The target was a predicted transcriptional regulator from Budvicia aquatica, possibly a single domain of the protein.

Target sequence: MVRCYLSRMMGERKLKIADVSRATKLPRSTITMLYKETAAQVDFSVVEKLCHYFECHIGDLFEYQRTPSHEQWIREKGRKVTKKLGYWTMHGD

Starting minibinder sequence: MERMVFRAGPVEILIEDTGKGEVRLWVLRESDDPEEVIRALYRAYRVAKRRYPDAKTFIQLENYPPEQ

This is the structural model for those sequences.
């Protein structure tokens, strides 16, 4: 899963949800869901605005953490999804 | 609905176009380096933005796509 560290970054800077919402012009509900880590997904444009506001990289705000259920899913189901897809490869570097 | 896999080394990101103005990014295969996974997500976002410029692109935070 992908962890969001918005609450930690706000705490370090003594910022409230309203402060971040006002500065970034993002809805309070969006900031609240990321703060409480109740969001199942996040619009990438929101991530970009937060990174600009905090003057950080996406890797400072989000961290990928492997979980047992994700690892189990990859072993049991993920290969089937990959096999069924048309696919494009981008060279990472 | 259209799906493609973006590969960056050991990392595989599923780019899923819902056909409804939304594109979903799922981590299909990770590496031992969490930062490499995050960088791959960012690069997959750029691919999705070029392919589907009018769509909102969402990072999936908790789960992987349904089998079907």
């Amino acid at each position: 899963m992908v962890r969001c560290y918005l609450s930690r970054m706000m705490g370090e800077r003594k910022l409230k949800i309203a402060d971040v919402s006002r500065a970034t012009k993002l809805p309070r509900s969006t900031i609240t869901m990321l703060y409480k880590e109740t969001a199942a997904q996040v619009d990438f444009s929101v991530v970009e605005k937060l990174c600009h506001y905090f003057e950080c990289h996406i890797g400072d705000l989000f961290e990928y953490q492997r979980t047992p259920s994700h690892e189990q899913w990859i072993r049991e189901k993920g290969r089937k999804v990959t096999k069924k897809l048309g696919y494009w490869t981008m060279h990472g570097d | 609905m259209e799906r493609m896999v973006f590969r960056a080394g050991p990392v595989e990101i599923l780019i899923e176009d819902t056909g409804k103005g939304e594109v979903r990014l799922w981590v299909l295969r990770e590496s031992d380096d969490p930062e490499e996974v995050i960088r791959a997500l960012y690069r997959a976002y750029r691919v999705a933005k070029r392919r589907y410029p009018d769509a909102k692109t969402f990072i999936q935070l908790e789960n992987y796509p349904p089998e079907q």

All structures were predicted, and every binding outcome was inferred from them without any measurement.

In the first round, substituting binder Thr57 to Val was computed to be favorable, and the variant became the parent sequence. This strand position kept its backbone hydrogen bond to target Phe44. Elsewhere, binder Ser31 and Asn63 gained hydrogen bonds to target Arg66 and Met1, while binder Glu67 lost its salt bridge to target Lys77. Valine suits β-strands and may have steadied the pairing, although its own contacts did not explain the gain.

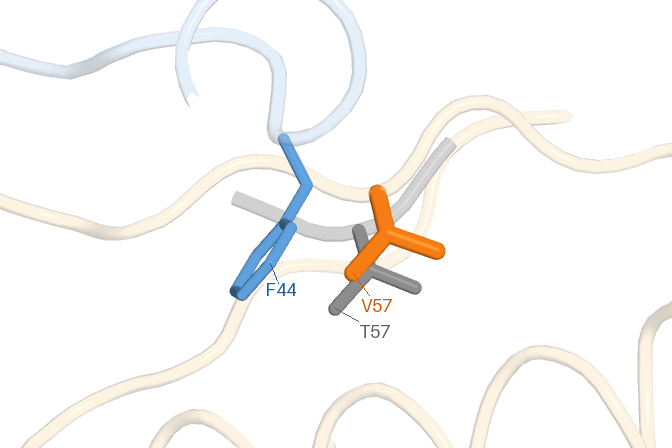
Thr57 to Val beside target Phe44, with the old side chain in gray, the new one in orange and target residues in blue. Here and below, any dashes link polar atoms that lie close in one sampled model; the text counts only contacts that most of the models share.

With Glu30 to Tyr and Pro65 to Glu, predicted affinity decreased sharply, and the parent sequence was kept. Loop residue Glu30 had formed a hydrogen bond with target Tyr64 and a salt bridge with Arg66, whereas tyrosine only lay against target Tyr64, His70 and Ile74. Glu65 largely gave up the proline's packing on target Trp73. Either substitution could have been responsible.

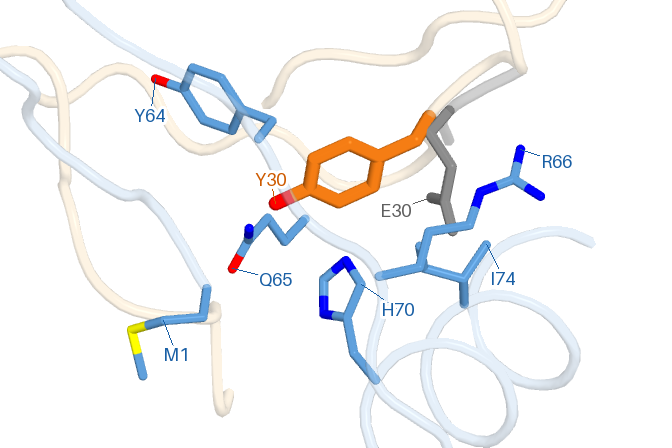
Glu30 to Tyr, with target Tyr64, Arg66, His70 and Ile74.

The next variant, Glu2 to Leu with Tyr64 to Leu, was predicted to bind more weakly and was dropped. Binder position 2 made no stable target contact with either side chain. Binder loop residue 64 still met target Trp73 and added Ile74, but lost its backbone hydrogen bond to His70, possibly because the smaller side chain seated the loop differently.

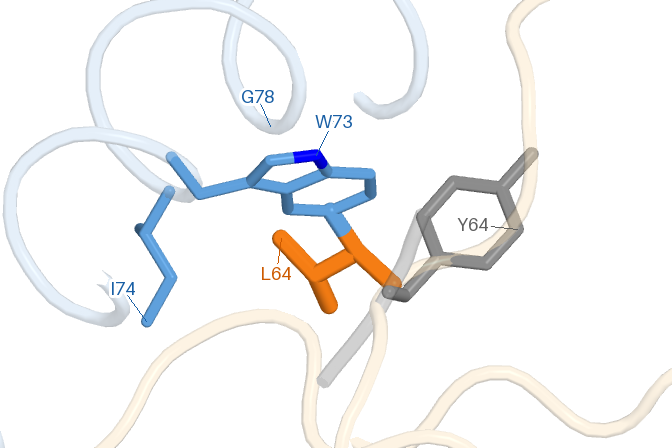
Tyr64 to Leu, with target Trp73, Ile74 and Gly78.

Combining Glu2 to Ile, Met4 to His and Val57 to His was predicted to be very harmful, and none was retained. The complex could not be modelled reliably. In the parent sequence, Met4 had rested on target Trp88 and Val57 had paired with target Phe44, so the more polar histidines may have unsettled either strand contact.

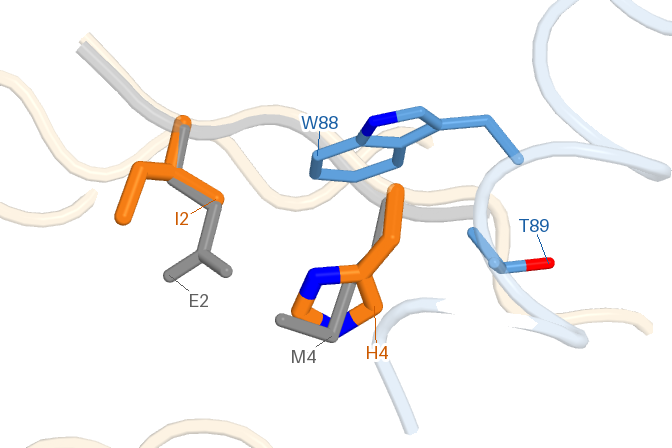
Met4 to His and Glu2 to Ile, overlaid on the earlier pose near target Trp88 and Thr89.

Tyr42 to Met, Phe58 to His and Asn63 to Leu together scored far below the parent sequence and were discarded. Again, no dependable binding arrangement emerged. Binder helix residue Tyr42 had contacted target Phe44, binder Phe58 had covered target Gln41 to Asp43, and binder Asn63 had hydrogen-bonded to target Met1 and Thr67. A leucine side chain cannot form such bonds, but the three effects were inseparable.

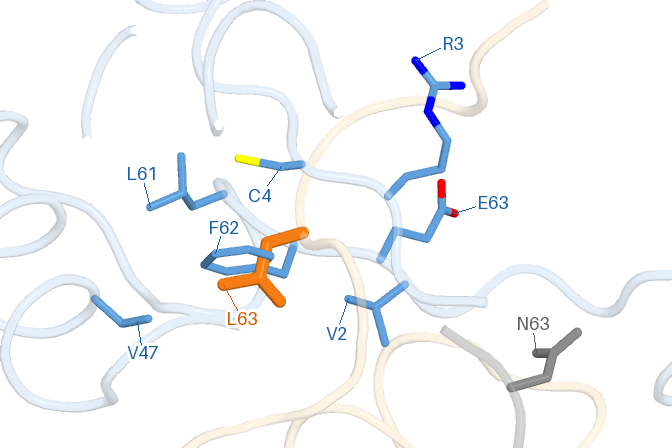
Asn63 to Leu, superimposed on the earlier pose near target Val2, Arg3, Cys4, Phe62 and Glu63.

Predicted affinity increased when Asn63 alone was changed to Asp, and this substitution was carried forward. The loop residue kept its hydrogen bonds to the target Met1 backbone and Thr67, along with its packing on Met1 and His70. The unchanged contacts offered no explanation, though a carboxylate may accept hydrogen bonds more strongly than an amide of similar size.

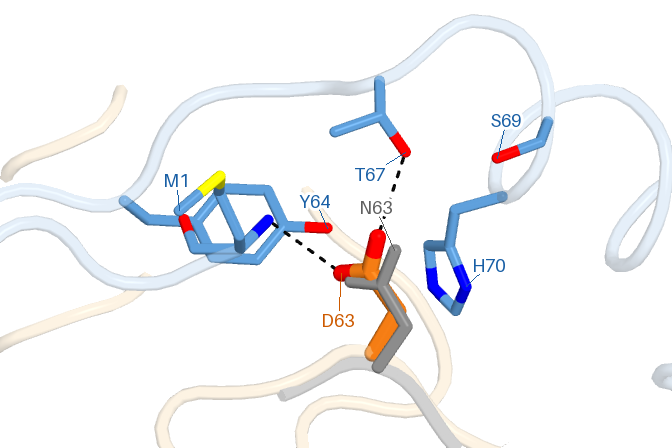
Asn63 to Asp, with target Met1, Tyr64, Thr67 and His70.

Pro34 to Tyr was computed to be strongly unfavorable, leaving the parent sequence unchanged. The proline, early in the binder's helix, had only grazed target Glu63 and Tyr64. Tyrosine packed against target Tyr64, but binder Ser31 lost its backbone hydrogen bond to target Arg66. The bulky ring may have displaced the neighboring loop.

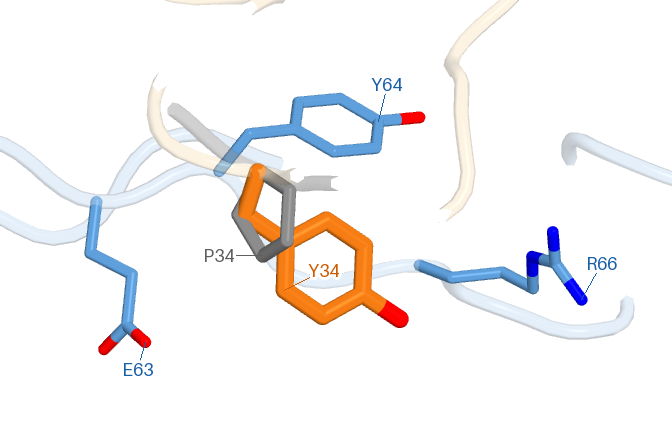
Pro34 to Tyr, with target Glu63, Tyr64 and Arg66.

A variant carrying Ile59 to Met and Leu61 to Phe was predicted to bind more tightly and became the parent sequence. Both positions preserved their backbone hydrogen bonds, 59 with target Val42 and 61 with target Val2 and Ala40. Where isoleucine had packed on target Phe44, methionine also reached Val2, Val42 and Phe62. Phenylalanine kept the leucine's contacts and extended to target Leu34. Together they probably filled this hydrophobic patch more completely.

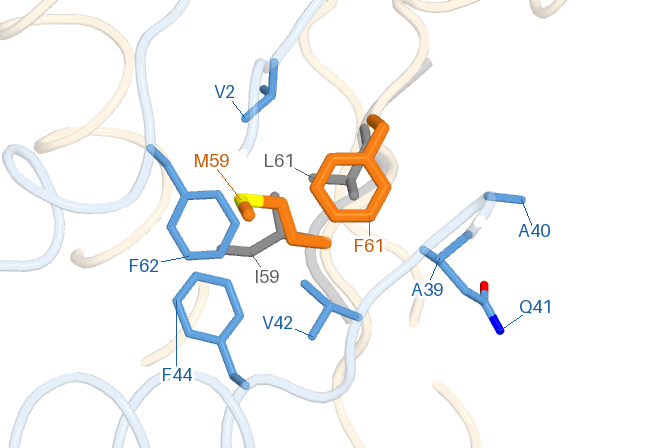
Leu61 to Phe and Ile59 to Met, with target Val2, Ala40, Val42, Phe44 and Phe62.

Ile38 to Leu left predicted affinity essentially unchanged and was not adopted. This helix residue stayed against target Ile58 and Phe62 but withdrew from Glu63 and Tyr64, while binder Leu28 shifted from target His70 and Trp73 toward Arg75 and Arg79. Either branched side chain apparently covered the hydrophobic part of the site.

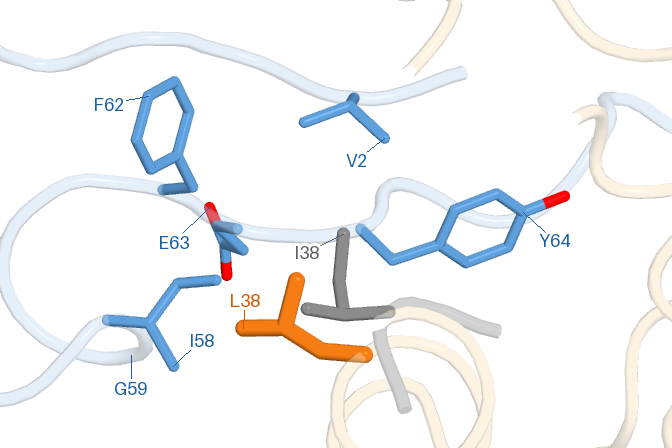
Ile38 to Leu, with target Ile58, Phe62, Glu63 and Tyr64.

Leu41 to Phe with Gln60 to Pro produced a large decrease in predicted affinity, and both were rejected. No credible docking was obtained. Binder Leu41 had lain at the fringe of target Val2 and Phe44, and binder Gln60 had hydrogen-bonded to target Gln41. Proline would remove that side-chain bond and could distort the pairing strand, while phenylalanine might crowd the adjacent helix.

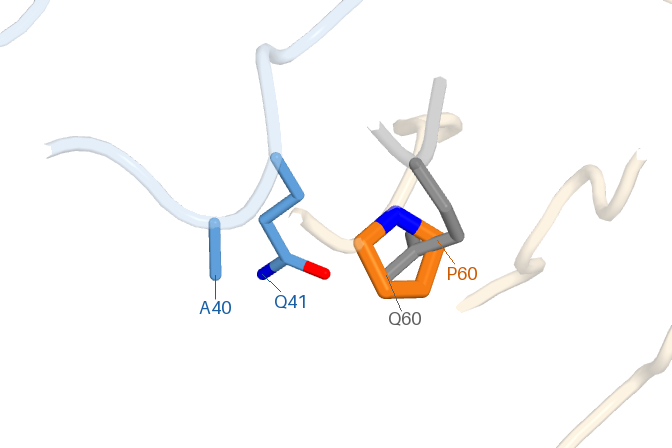
Gln60 to Pro, placed on the earlier pose beside target Ala40 and Gln41.

The pair Pro34 to Met and Asp63 to Thr scored level with the parent sequence, which was retained. Methionine added target Arg66 to the proline's contact with target Tyr64. Threonine preserved the aspartate's hydrogen bonds to target Met1 and Tyr64, suggesting that a small polar group could serve here without a charge.

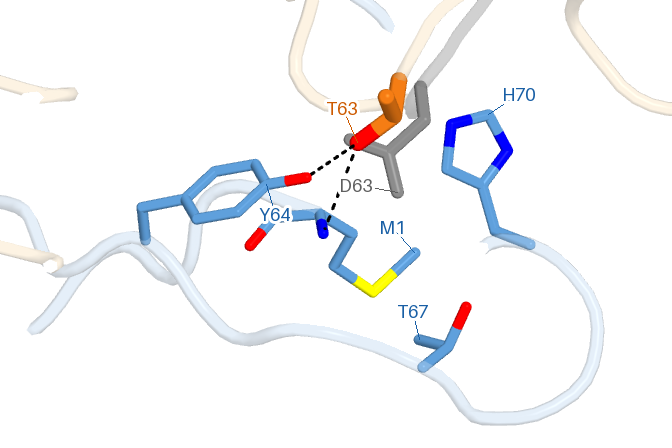
Asp63 to Thr, with target Met1, Tyr64, Thr67 and His70.

Val5 to Leu was predicted to be harmless but brought no benefit, so valine stayed. The residue, in the binder's first strand, exchanged a backbone hydrogen bond with target Trp88 for packing on target Thr82. The loss and gain may have balanced.

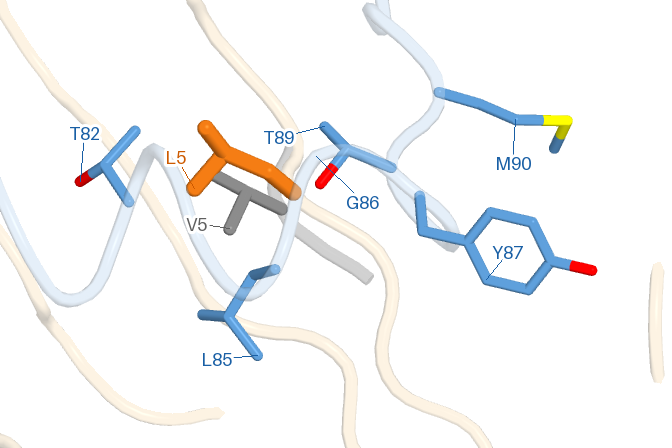
Val5 to Leu, with target Thr82, Leu85, Gly86 and Tyr87.

Met4 to Tyr with Glu30 to Arg was computed to be neutral and was not carried forward. Tyrosine made only marginal contact with target Trp88, on which methionine had packed. Arg30 placed a like charge near target Arg66, the glutamate's former partner, but formed a salt bridge with target Glu71 that perhaps compensated.

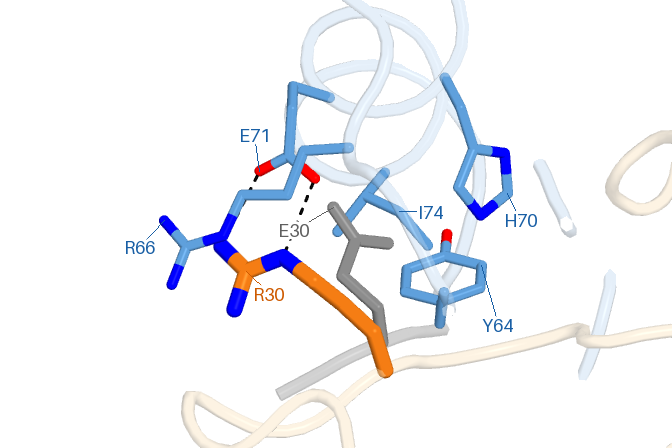
Glu30 to Arg, with target Tyr64, Arg66, His70 and Glu71.

Glu30 to Pro, Val47 to Ala and Lys56 to Arg jointly increased predicted affinity and entered the parent sequence. Proline gave up the salt bridge to target Arg66 and the hydrogen bond to His70, lying instead against target Tyr64 and Ile74. Helix position 47 switched from target Met90 to Trp88, which also met binder Phe6, Arg51 and Tyr52, as though the smaller alanine had made room for the indole. Arg56 formed a salt bridge with target Asp43, which lysine had scarcely reached. No single substitution could be credited.

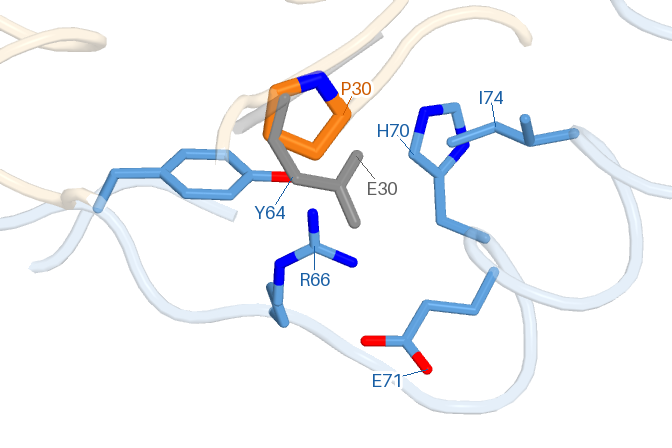
Glu30 to Pro, with target Tyr64, Arg66, His70 and Ile74.

With Met59 to Leu, the variant was predicted to bind about as tightly as before, and methionine was kept. Leucine reproduced the packing on target Val2, Val42, Phe44 and Phe62 and the backbone bond to Val42. The patch seemed to accept either hydrophobic side chain.

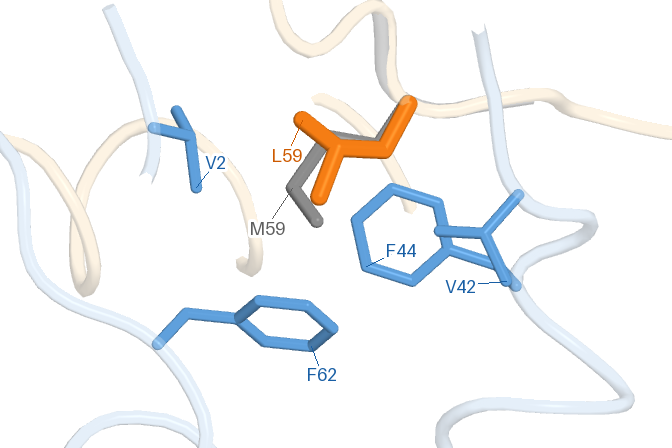
Met59 to Leu, with target Val2, Val42, Phe44 and Phe62.

Arg29 to Leu with Asp63 to His scored below the parent sequence and was set aside. Leucine packed on target Ile74, which the arginine had only brushed. Histidine contacted target Met1, Val2, Tyr64 and His70 and gained a backbone bond to His70, but lost the aspartate's hydrogen bonds to Met1 and Tyr64. The ring may have been too large for that polar site, although it was not tested alone.

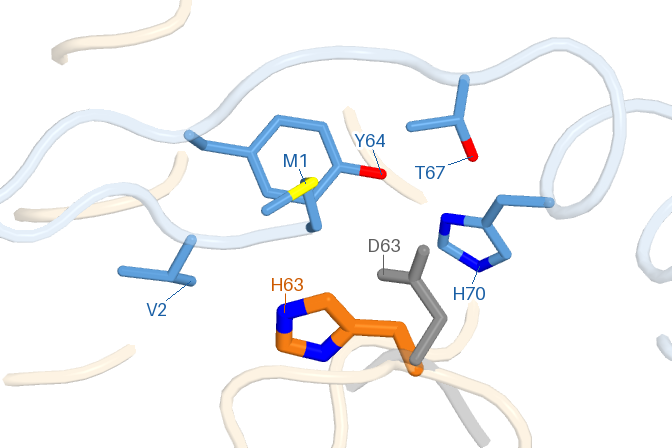
Asp63 to His, with target Met1, Val2, Tyr64, Thr67 and His70.

The best design carried Glu30 to Pro, Val47 to Ala, Lys56 to Arg, Thr57 to Val, Ile59 to Met, Leu61 to Phe and Asn63 to Asp. It scored far above the starting design, and its interface was predicted with confidence.

Final sequence: MERMVFRAGPVEILIEDTGKGEVRLWVLRPSDDPEEVIRALYRAYRAAKRRYPDARVFMQFEDYPPEQ

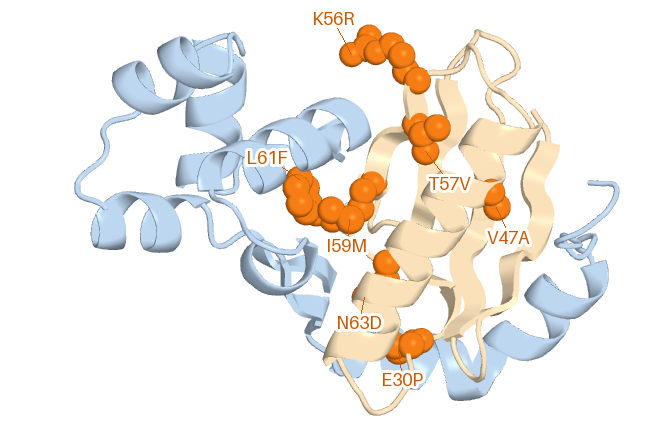
The final complex, with the target in pale blue, the binder in pale orange and side chains that differ from the start as orange spheres.

Overall, the predictions favored backbone pairing of binder residues 57 to 61 with target Ala40 to Phe44 and Val2. They preferred valine to threonine at binder 57 and supported methionine or leucine at 59, phenylalanine at 61 and isoleucine or leucine at 38, the last three around target Phe62. Binder 63 suited a small polar residue, aspartate or threonine, bonded to the target Met1 backbone. As a group, proline at binder 30, alanine at 47 near target Trp88 and arginine at 56 facing target Asp43 were also favored. The predictions argued against tyrosine at binder 34 and, less certainly because other substitutions accompanied them, against histidine or proline within the pairing strand, leucine or histidine at 63, and replacement of binder Tyr64 or Pro65 near target Trp73.